# Designing a minibinder for a Flavobacterium DUF4369 domain-containing protein

Target sequence: MKALKLQIILFLTILSFSVNAQQHLKLNFKRIDLTYYQTNGNQPKINVTVYAQINEYGIVTVHLNGNNGLKFYRYQLSNELTSQINSLMIGKKSLEKQLVKTKMDAGKHYAGTYNFIAFDNQELCFVEPYMSNAFNVIFNQLEDVILKQSEKAEIDNPKFEIREIEKRVLIEHKKSTYLPKIVQSPSIK

Starting binder: GLTLLQQQQLKRLIQKTLKDLFDKGNYKDNKDLFEKVKKEVKKKFPDRALKFMAEFMKREYGIS

Predicted structure:
């Protein structure tokens, strides 16, 4: 019995070393910030629903403000996704180049559901229909993993400065004239 | 209802479908847009998702 337990422990230890021995690709950025937010038209208020901070080692820490309350969790980006992010976001204006022209009428929004991404000195507020397909393939993978990982064991509150994140996002949102504008519903004042 | 992941995947399908319809001019009016999106949603999501779809389209795009 002791020999079998030692073999199991040794096997699990070797598996851990094998996972750790895979070359975890670093992001070409010190940090990536992702923020899913809402705003109600012309009022200067940002409501953050998800904030995810990604360090250069691909560790993602998430603050989720869901219908069931606040939730905090952490996970590791895959090497494949890390490589795709590094490949897509080359150069000083890589985010801005991902905006595409569309006939989707921005003036028909009654509610404001938006996204924010930042890395290095680049930041962008966006909606997925206004972004390139290449960008959205990567962003959709990030989003899917963030939301899937919400079912994992929670961590202690990372104590992100959400109010400062809201201020940063609001500043960029106000600059973003290409975003769909929120139109007040006839039944809402 | 729908999980957070399912909700976001549904939003994505709706937005992608609407973008394609608008860019190609393949729609007559809001009713036609709604029915075309509903058709795509029913291919991938259970009928209980249709309430979320209708609320999202009305809220985000004024389409009902």
């Amino acid at each position: 019995m002791k020999a079998l337990k030692l073999q199991i422990i040794l096997f699990l230890t070797i598996l851990s070393f094998s996972v750790n021995a895979q070359q975890h690709l670093k992001l070409n950025f010190k940090r990536i910030d992702l923020t899913y937010y809402q705003t109600n038209g012309n009022q200067p208020k940002i409501n953050v629903t998800v904030y995810a901070q990604i360090n250069e080692y691909g560790i993602v820490t998430v603050h989720l403000n869901g219908n069931n309350g606040l939730k905090f969790y952490r996970y590791q980006l895959s090497n494949e996704l890390t490589s795709q992010i590094n490949s897509l976001m080359i150069g000083k204006k890589s985010l801005e180049k991902q905006l595409v022209k569309t006939k989707m009428d921005a003036g028909k929004h009654y509610a404001g559901t938006y996204n924010f991404i930042a890395f290095d000195n680049q930041e962008l507020c966006f909606v997925e229909p206004y972004m390139s397909n290449a960008f959205n393939v990567i962003f959709n993978q990030l989003e899917d993993v963030i939301l899937k990982q919400s079912e994992k064991a929670e961590i202690d509150n990372p104590k992100f400065e959400i109010r400062e994140i809201e201020k940063r996002v609001l500043i960029e949102h106000k600059k973003s004239t290409y975003l769909p504008k929120i139109v007040q519903s006839p039944s809402i004042k | 209802g729908l999980t957070l992941l399912q909700q976001q995947q549904l939003k994505r399908l709706i937005q992608k479908t609407l973008k394609d319809l608008f860019d190609k001019g393949n729609y007559k009016d809001n009713k036609d847009l709604f029915e075309k999106v509903k058709k795509e949603v029913k291919k991938k999501f259970p009928d209980r998702a249709l309430k979320f779809m209708a609320e999202f389209m009305k809220r985000e795009y004024g389409i009902s």

All structures and outcomes here come from computational models, so every statement about binding is a prediction rather than a measurement.

## The binder's first and third helices

Q: What happens when the starting binder takes L to W at position 4, Q to E at 15 and R to D at 59?

A: The modelled interface deteriorates sharply, leaving no reliable placement. Binder L4 originally grazes target L64 and L147, where tryptophan may be too bulky, though the two charge changes could also matter.

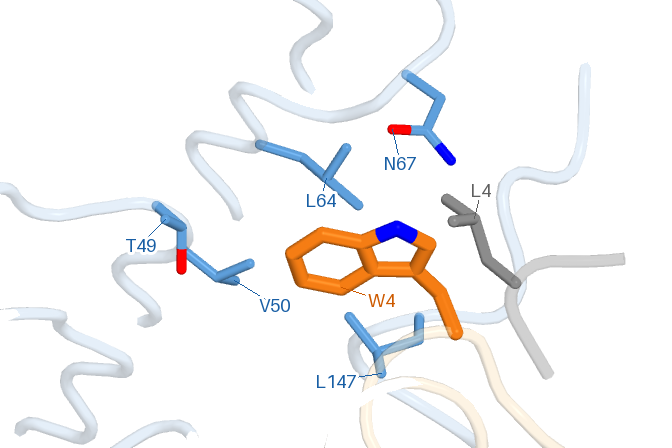
L to W at position 4 near target L64 and L147, with the old side chain gray, the new one orange and target residues blue. These views use one predicted model apiece and draw its polar contacts as dashes; the text goes by what most predictions agree on, which may be fewer bonds.

Q: How about Q to I at position 8, E to D at 60 and G to A at 62?

A: Together they are expected to enhance affinity, and this mutant becomes the current lead. Binder position 8 loses its hydrogen bond to target E143 but now packs against Y36 as well as L147, a plausible hydrophobic gain. Binder D60 only brushes target T113, to which E60 hydrogen-bonds, and A62 makes little contact.

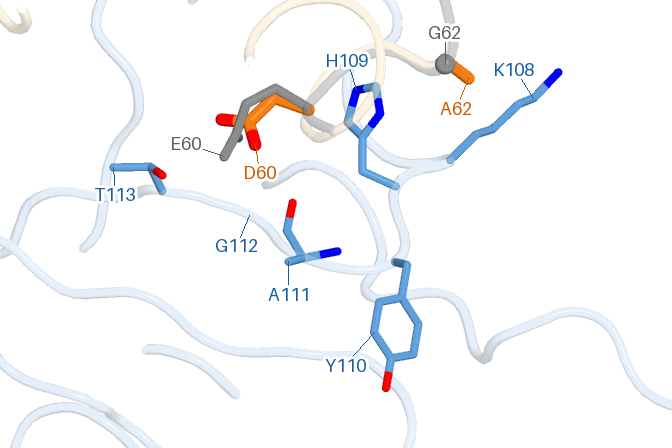
E to D at position 60 and G to A at 62, beside target K108 through T113.

Q: What follows from L to H at position 5, F to L at 22 and R to K at 59?

A: The mutant is predicted to destabilize the complex greatly. Binder L5 lies against target D144, L147 and K148, whereas histidine keeps only L147, and binder L4 loses its L147 contact. Binder position 22 still meets target M104, while position 59 trades a backbone hydrogen bond to H109 and packing on A111 for contact with Y110.

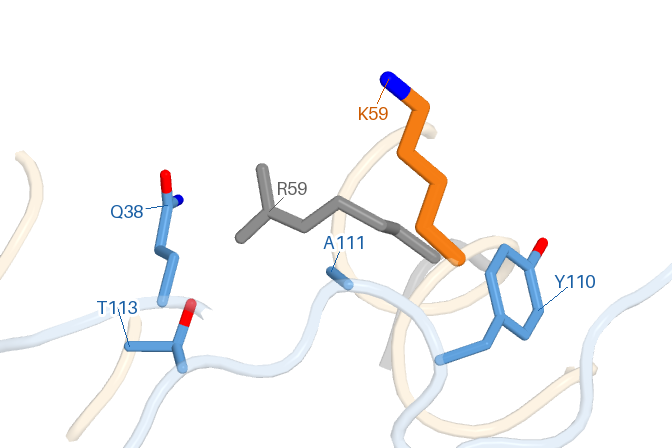
R to K at position 59, with target Y110, A111 and T113.

Q: How does the lead fare with L to A at position 5, K to F at 19 and D to G at 60?

A: These replacements are expected to hurt badly, and no dependable binding mode emerges. Alanine probably covers less of target L147, phenylalanine may fit poorly where binder K19 rests on target P129, and glycine could loosen the binder's third helix.

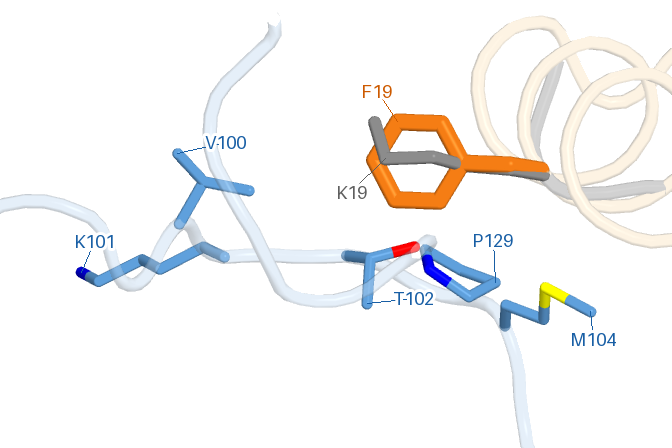
K to F at position 19, overlaid on the earlier pose near target M104 and P129.

Q: What about L to I at position 5, L to I at 18 and Y to H at 61?

A: A large loss of affinity is predicted, with the binder's position uncertain. In the lead, binder L18 and Y61 both touch target M104. Isoleucine branches close to the backbone and suits helices less well than leucine, so shape may matter as much as hydrophobicity.

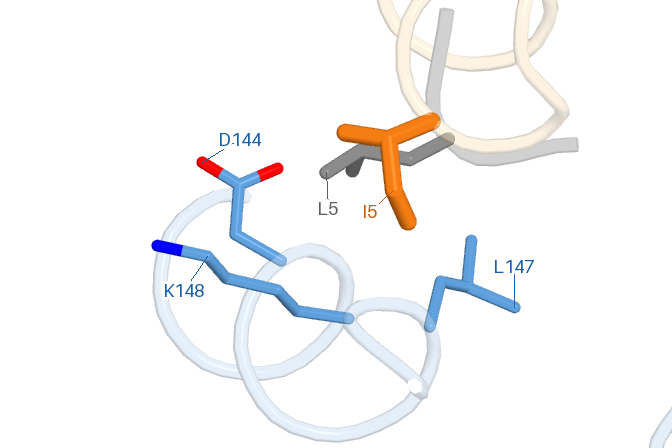
L to I at position 5, overlaid on the earlier pose beside target D144, L147 and K148.

## Polar contacts and packing along the first helix

Q: What comes of R to K at position 12, D to L at 23 and K to R at 58?

A: The modelled interface deteriorates severely, with no trustworthy arrangement. Binder R12 forms salt bridges with target E143 and D144 and hydrogen-bonds to N140, a network that lysine may be unable to span. Leucine cannot reproduce binder D23's hydrogen bonds to target T102 and the K103 backbone. Binder K58 is peripheral.

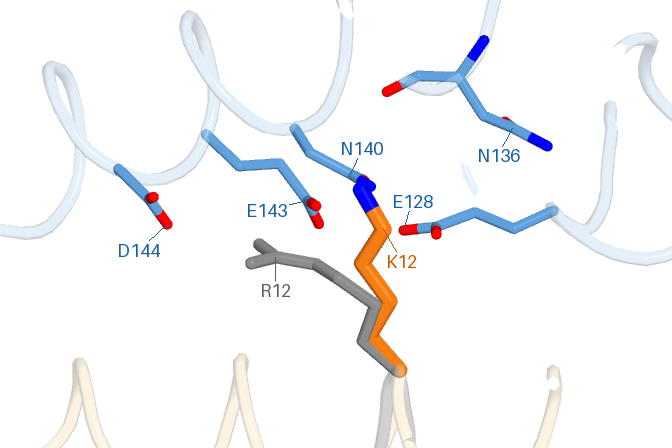
R to K at position 12, overlaid on the earlier pose near target N140, E143 and D144.

Q: Suppose the replacements are I to K at position 8, Q to E at 15 and F to I at 22?

A: Predicted affinity is essentially unchanged, so the current lead stays. Binder K8 keeps target Y36 and L147 and adds a salt bridge to E143, while binder K19 gains hydrogen bonds to the target backbone. Binder I22 retains target M104, but E15 sits near the like-charged target E128. Gains and costs may cancel.

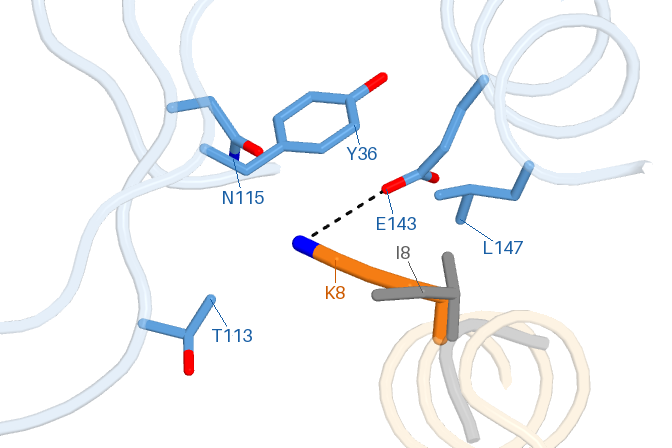
I to K at position 8, among target Y36, E143 and L147.

Q: What is the effect of L to D at position 5, Q to P at 9 and L to F at 18?

A: They are predicted to destabilize the complex strongly, and the model cannot place the binder with confidence. Aspartate would face the acidic target D144, proline tends to break helices, and phenylalanine may crowd target M104.

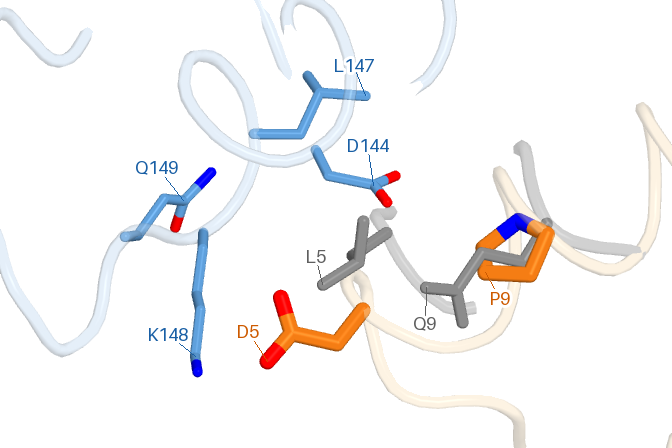
L to D at position 5 and Q to P at 9, overlaid on the earlier pose near target D144 and L147.

Q: And F to Y at position 22, D to N at 23 and D to L at 60?

A: This mutant is expected to reduce affinity greatly, and its docking is unresolved. Tyrosine brings a hydroxyl toward the nonpolar target M104, asparagine may weaken the hydrogen bonds at target T102 and K103, and leucine removes a polar group near target T113.

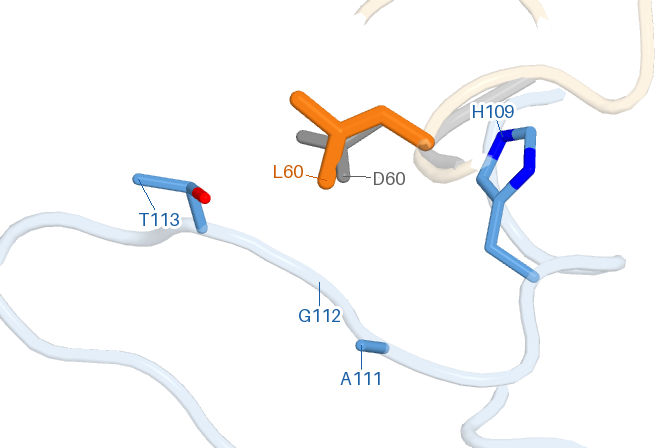
D to L at position 60, overlaid on the earlier pose beside target H109 and T113.

Q: How do Q to E at position 9, Q to Y at 15 and A to K at 62 perform?

A: The modelled interface deteriorates markedly, without a credible bound structure. Tyrosine may be too large where binder Q15 meets target P129. The other replacements risk repulsion, with binder E9 near target D144 and binder K62 near target K108.

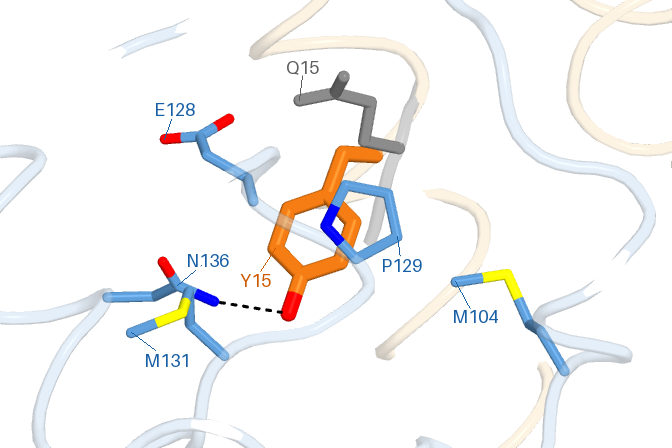
Q to Y at position 15, near target E128 and P129.

Q: What does R to H at position 12 do alongside D to L at 60?

A: The pair is expected to hurt considerably, and the binder finds no convincing placement. Histidine is shorter than arginine and mostly neutral, so the salt bridges to target E143 and D144 probably disappear. Binder L60 could share the blame.

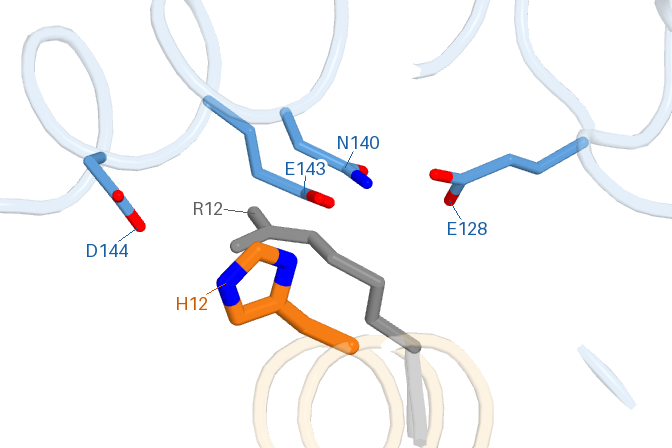
R to H at position 12, facing target N140, E143 and D144.

Q: What if the lead takes L to K at position 5, R to Y at 12 and A to H at 62?

A: Affinity is expected to fall steeply, with no reliable complex modelled. Tyrosine offers no positive charge to target E143 and D144, and lysine may cover target L147 less well than leucine. Binder position 62 has little contact to lose.

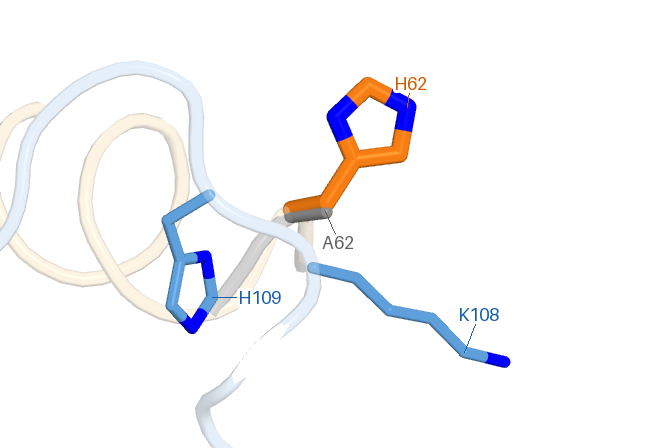
A to H at position 62, overlaid on the earlier pose near target K108 and H109.

## The binder's middle and outer surface

Q: What results from Q to E at position 15 with A to Y at 49?

A: The modelled interface improves, making this mutant the current lead. Binder E15 rests on target P129 just as glutamine does, and position 49 has no lasting target contact, so the contacts do not explain the gain. E15 is evidently tolerated, which suggests the first mutant suffers from its other replacements.

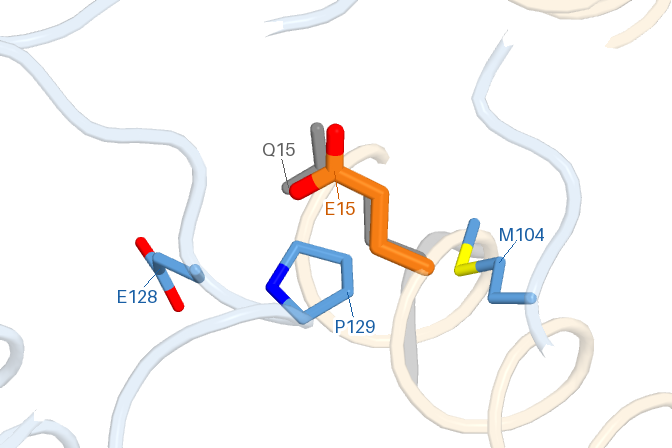
Q to E at position 15, beside target M104, E128 and P129.

Q: What about L to A at position 10, N to S at 30 and K to E at 42?

A: These are expected to help, and all are carried into the current lead. None of these binder positions steadily touches the target, before or after. An effect on the binder's fold or overall charge is possible but unproven.

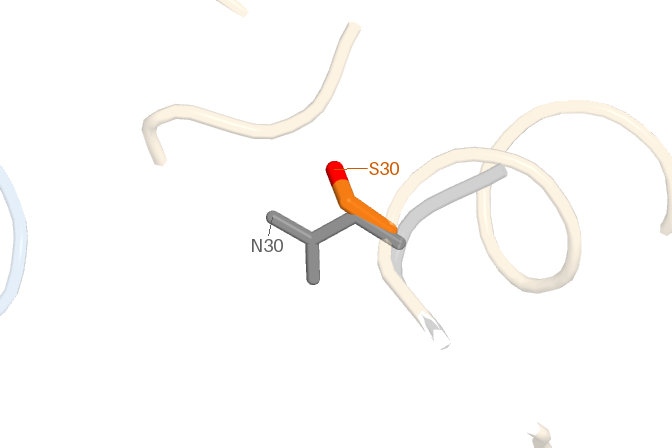
N to S at position 30, with no target residue close enough to draw.

## The two ends of the binder

Q: How does the mutant with L to R at position 5 and Y to V at 61 fare?

A: It is predicted to destabilize the complex substantially, leaving the binding mode in doubt. Binder L5 packs against target D144 and L147, and binder Y61 against target M104. Arginine may fit the first site poorly, and valine may not reach the second.

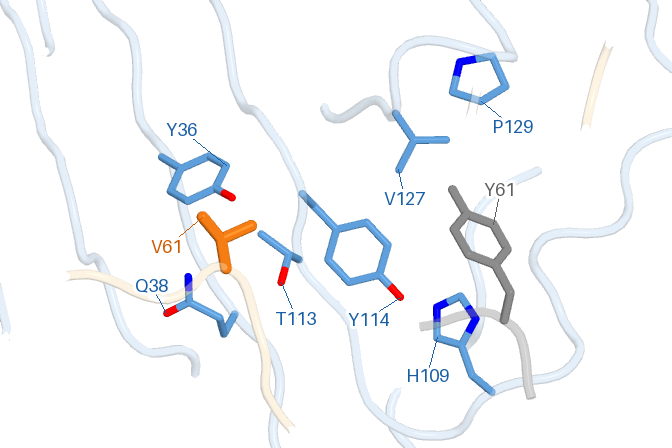
Y to V at position 61, overlaid on the earlier pose near target H109, T113 and P129.

Q: What happens with K to G at position 11, R to H at 59 and D to T at 60?

A: Predicted affinity drops sharply, and the binder shifts. In the current lead, binder D60 hydrogen-bonds to target H109 and the T113 backbone, whereas threonine bonds to the G107 and A111 backbones instead. Binder G11 and H59 contribute little or no contact. Binder F56 and E15 gain contacts, but R12 loses its hydrogen bonds to target N140 and L4 leaves target L147, losses that seem to weigh more.

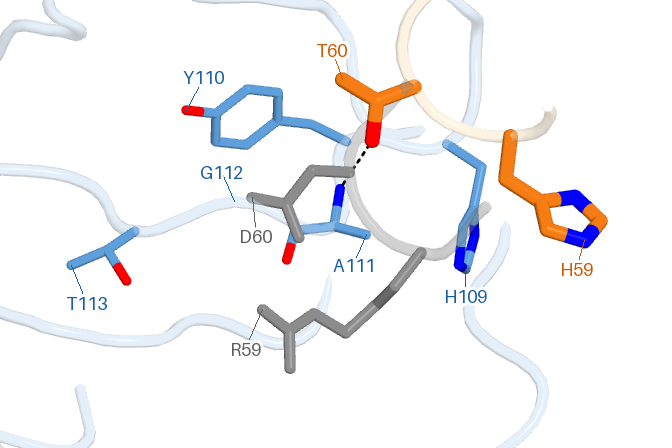
D to T at position 60 and R to H at 59, beside target H109 through T113.

## What the target asks of a binder

The best design is the lead carrying I8, A10, E15, S30, E42, Y49, D60 and A62. Its interface is modelled with confidence and is predicted to be far better than the starting one.

Final binder: GLTLLQQIQAKRLIEKTLKDLFDKGNYKDSKDLFEKVKKEVEKKFPDRYLKFMAEFMKRDYAIS

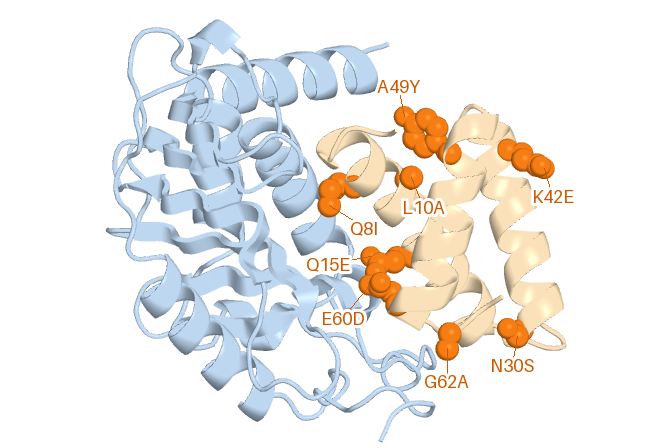
The final complex, with the target pale blue, the binder pale orange and side chains that differ from the start as orange spheres.

The predictions favor nonpolar packing on target L147 and Y36, supplied by binder L4, L5 and I8, although lysine also appears workable at position 8. They favor arginine at binder position 12, facing target N140, E143 and D144. Target M104 is covered by the hydrophobic binder L18, F22 and Y61, and target P129 by the long side chains of binder E15 and K19. Aspartates at binder positions 23 and 60 provide hydrogen bonds around target T102 and T113.

The models argue against replacing binder L5 or R12, removing the acidic groups at 23 and 60, or putting proline or glycine into the contacting helices. Because every mutant combines replacements, these preferences remain inferences about individual positions.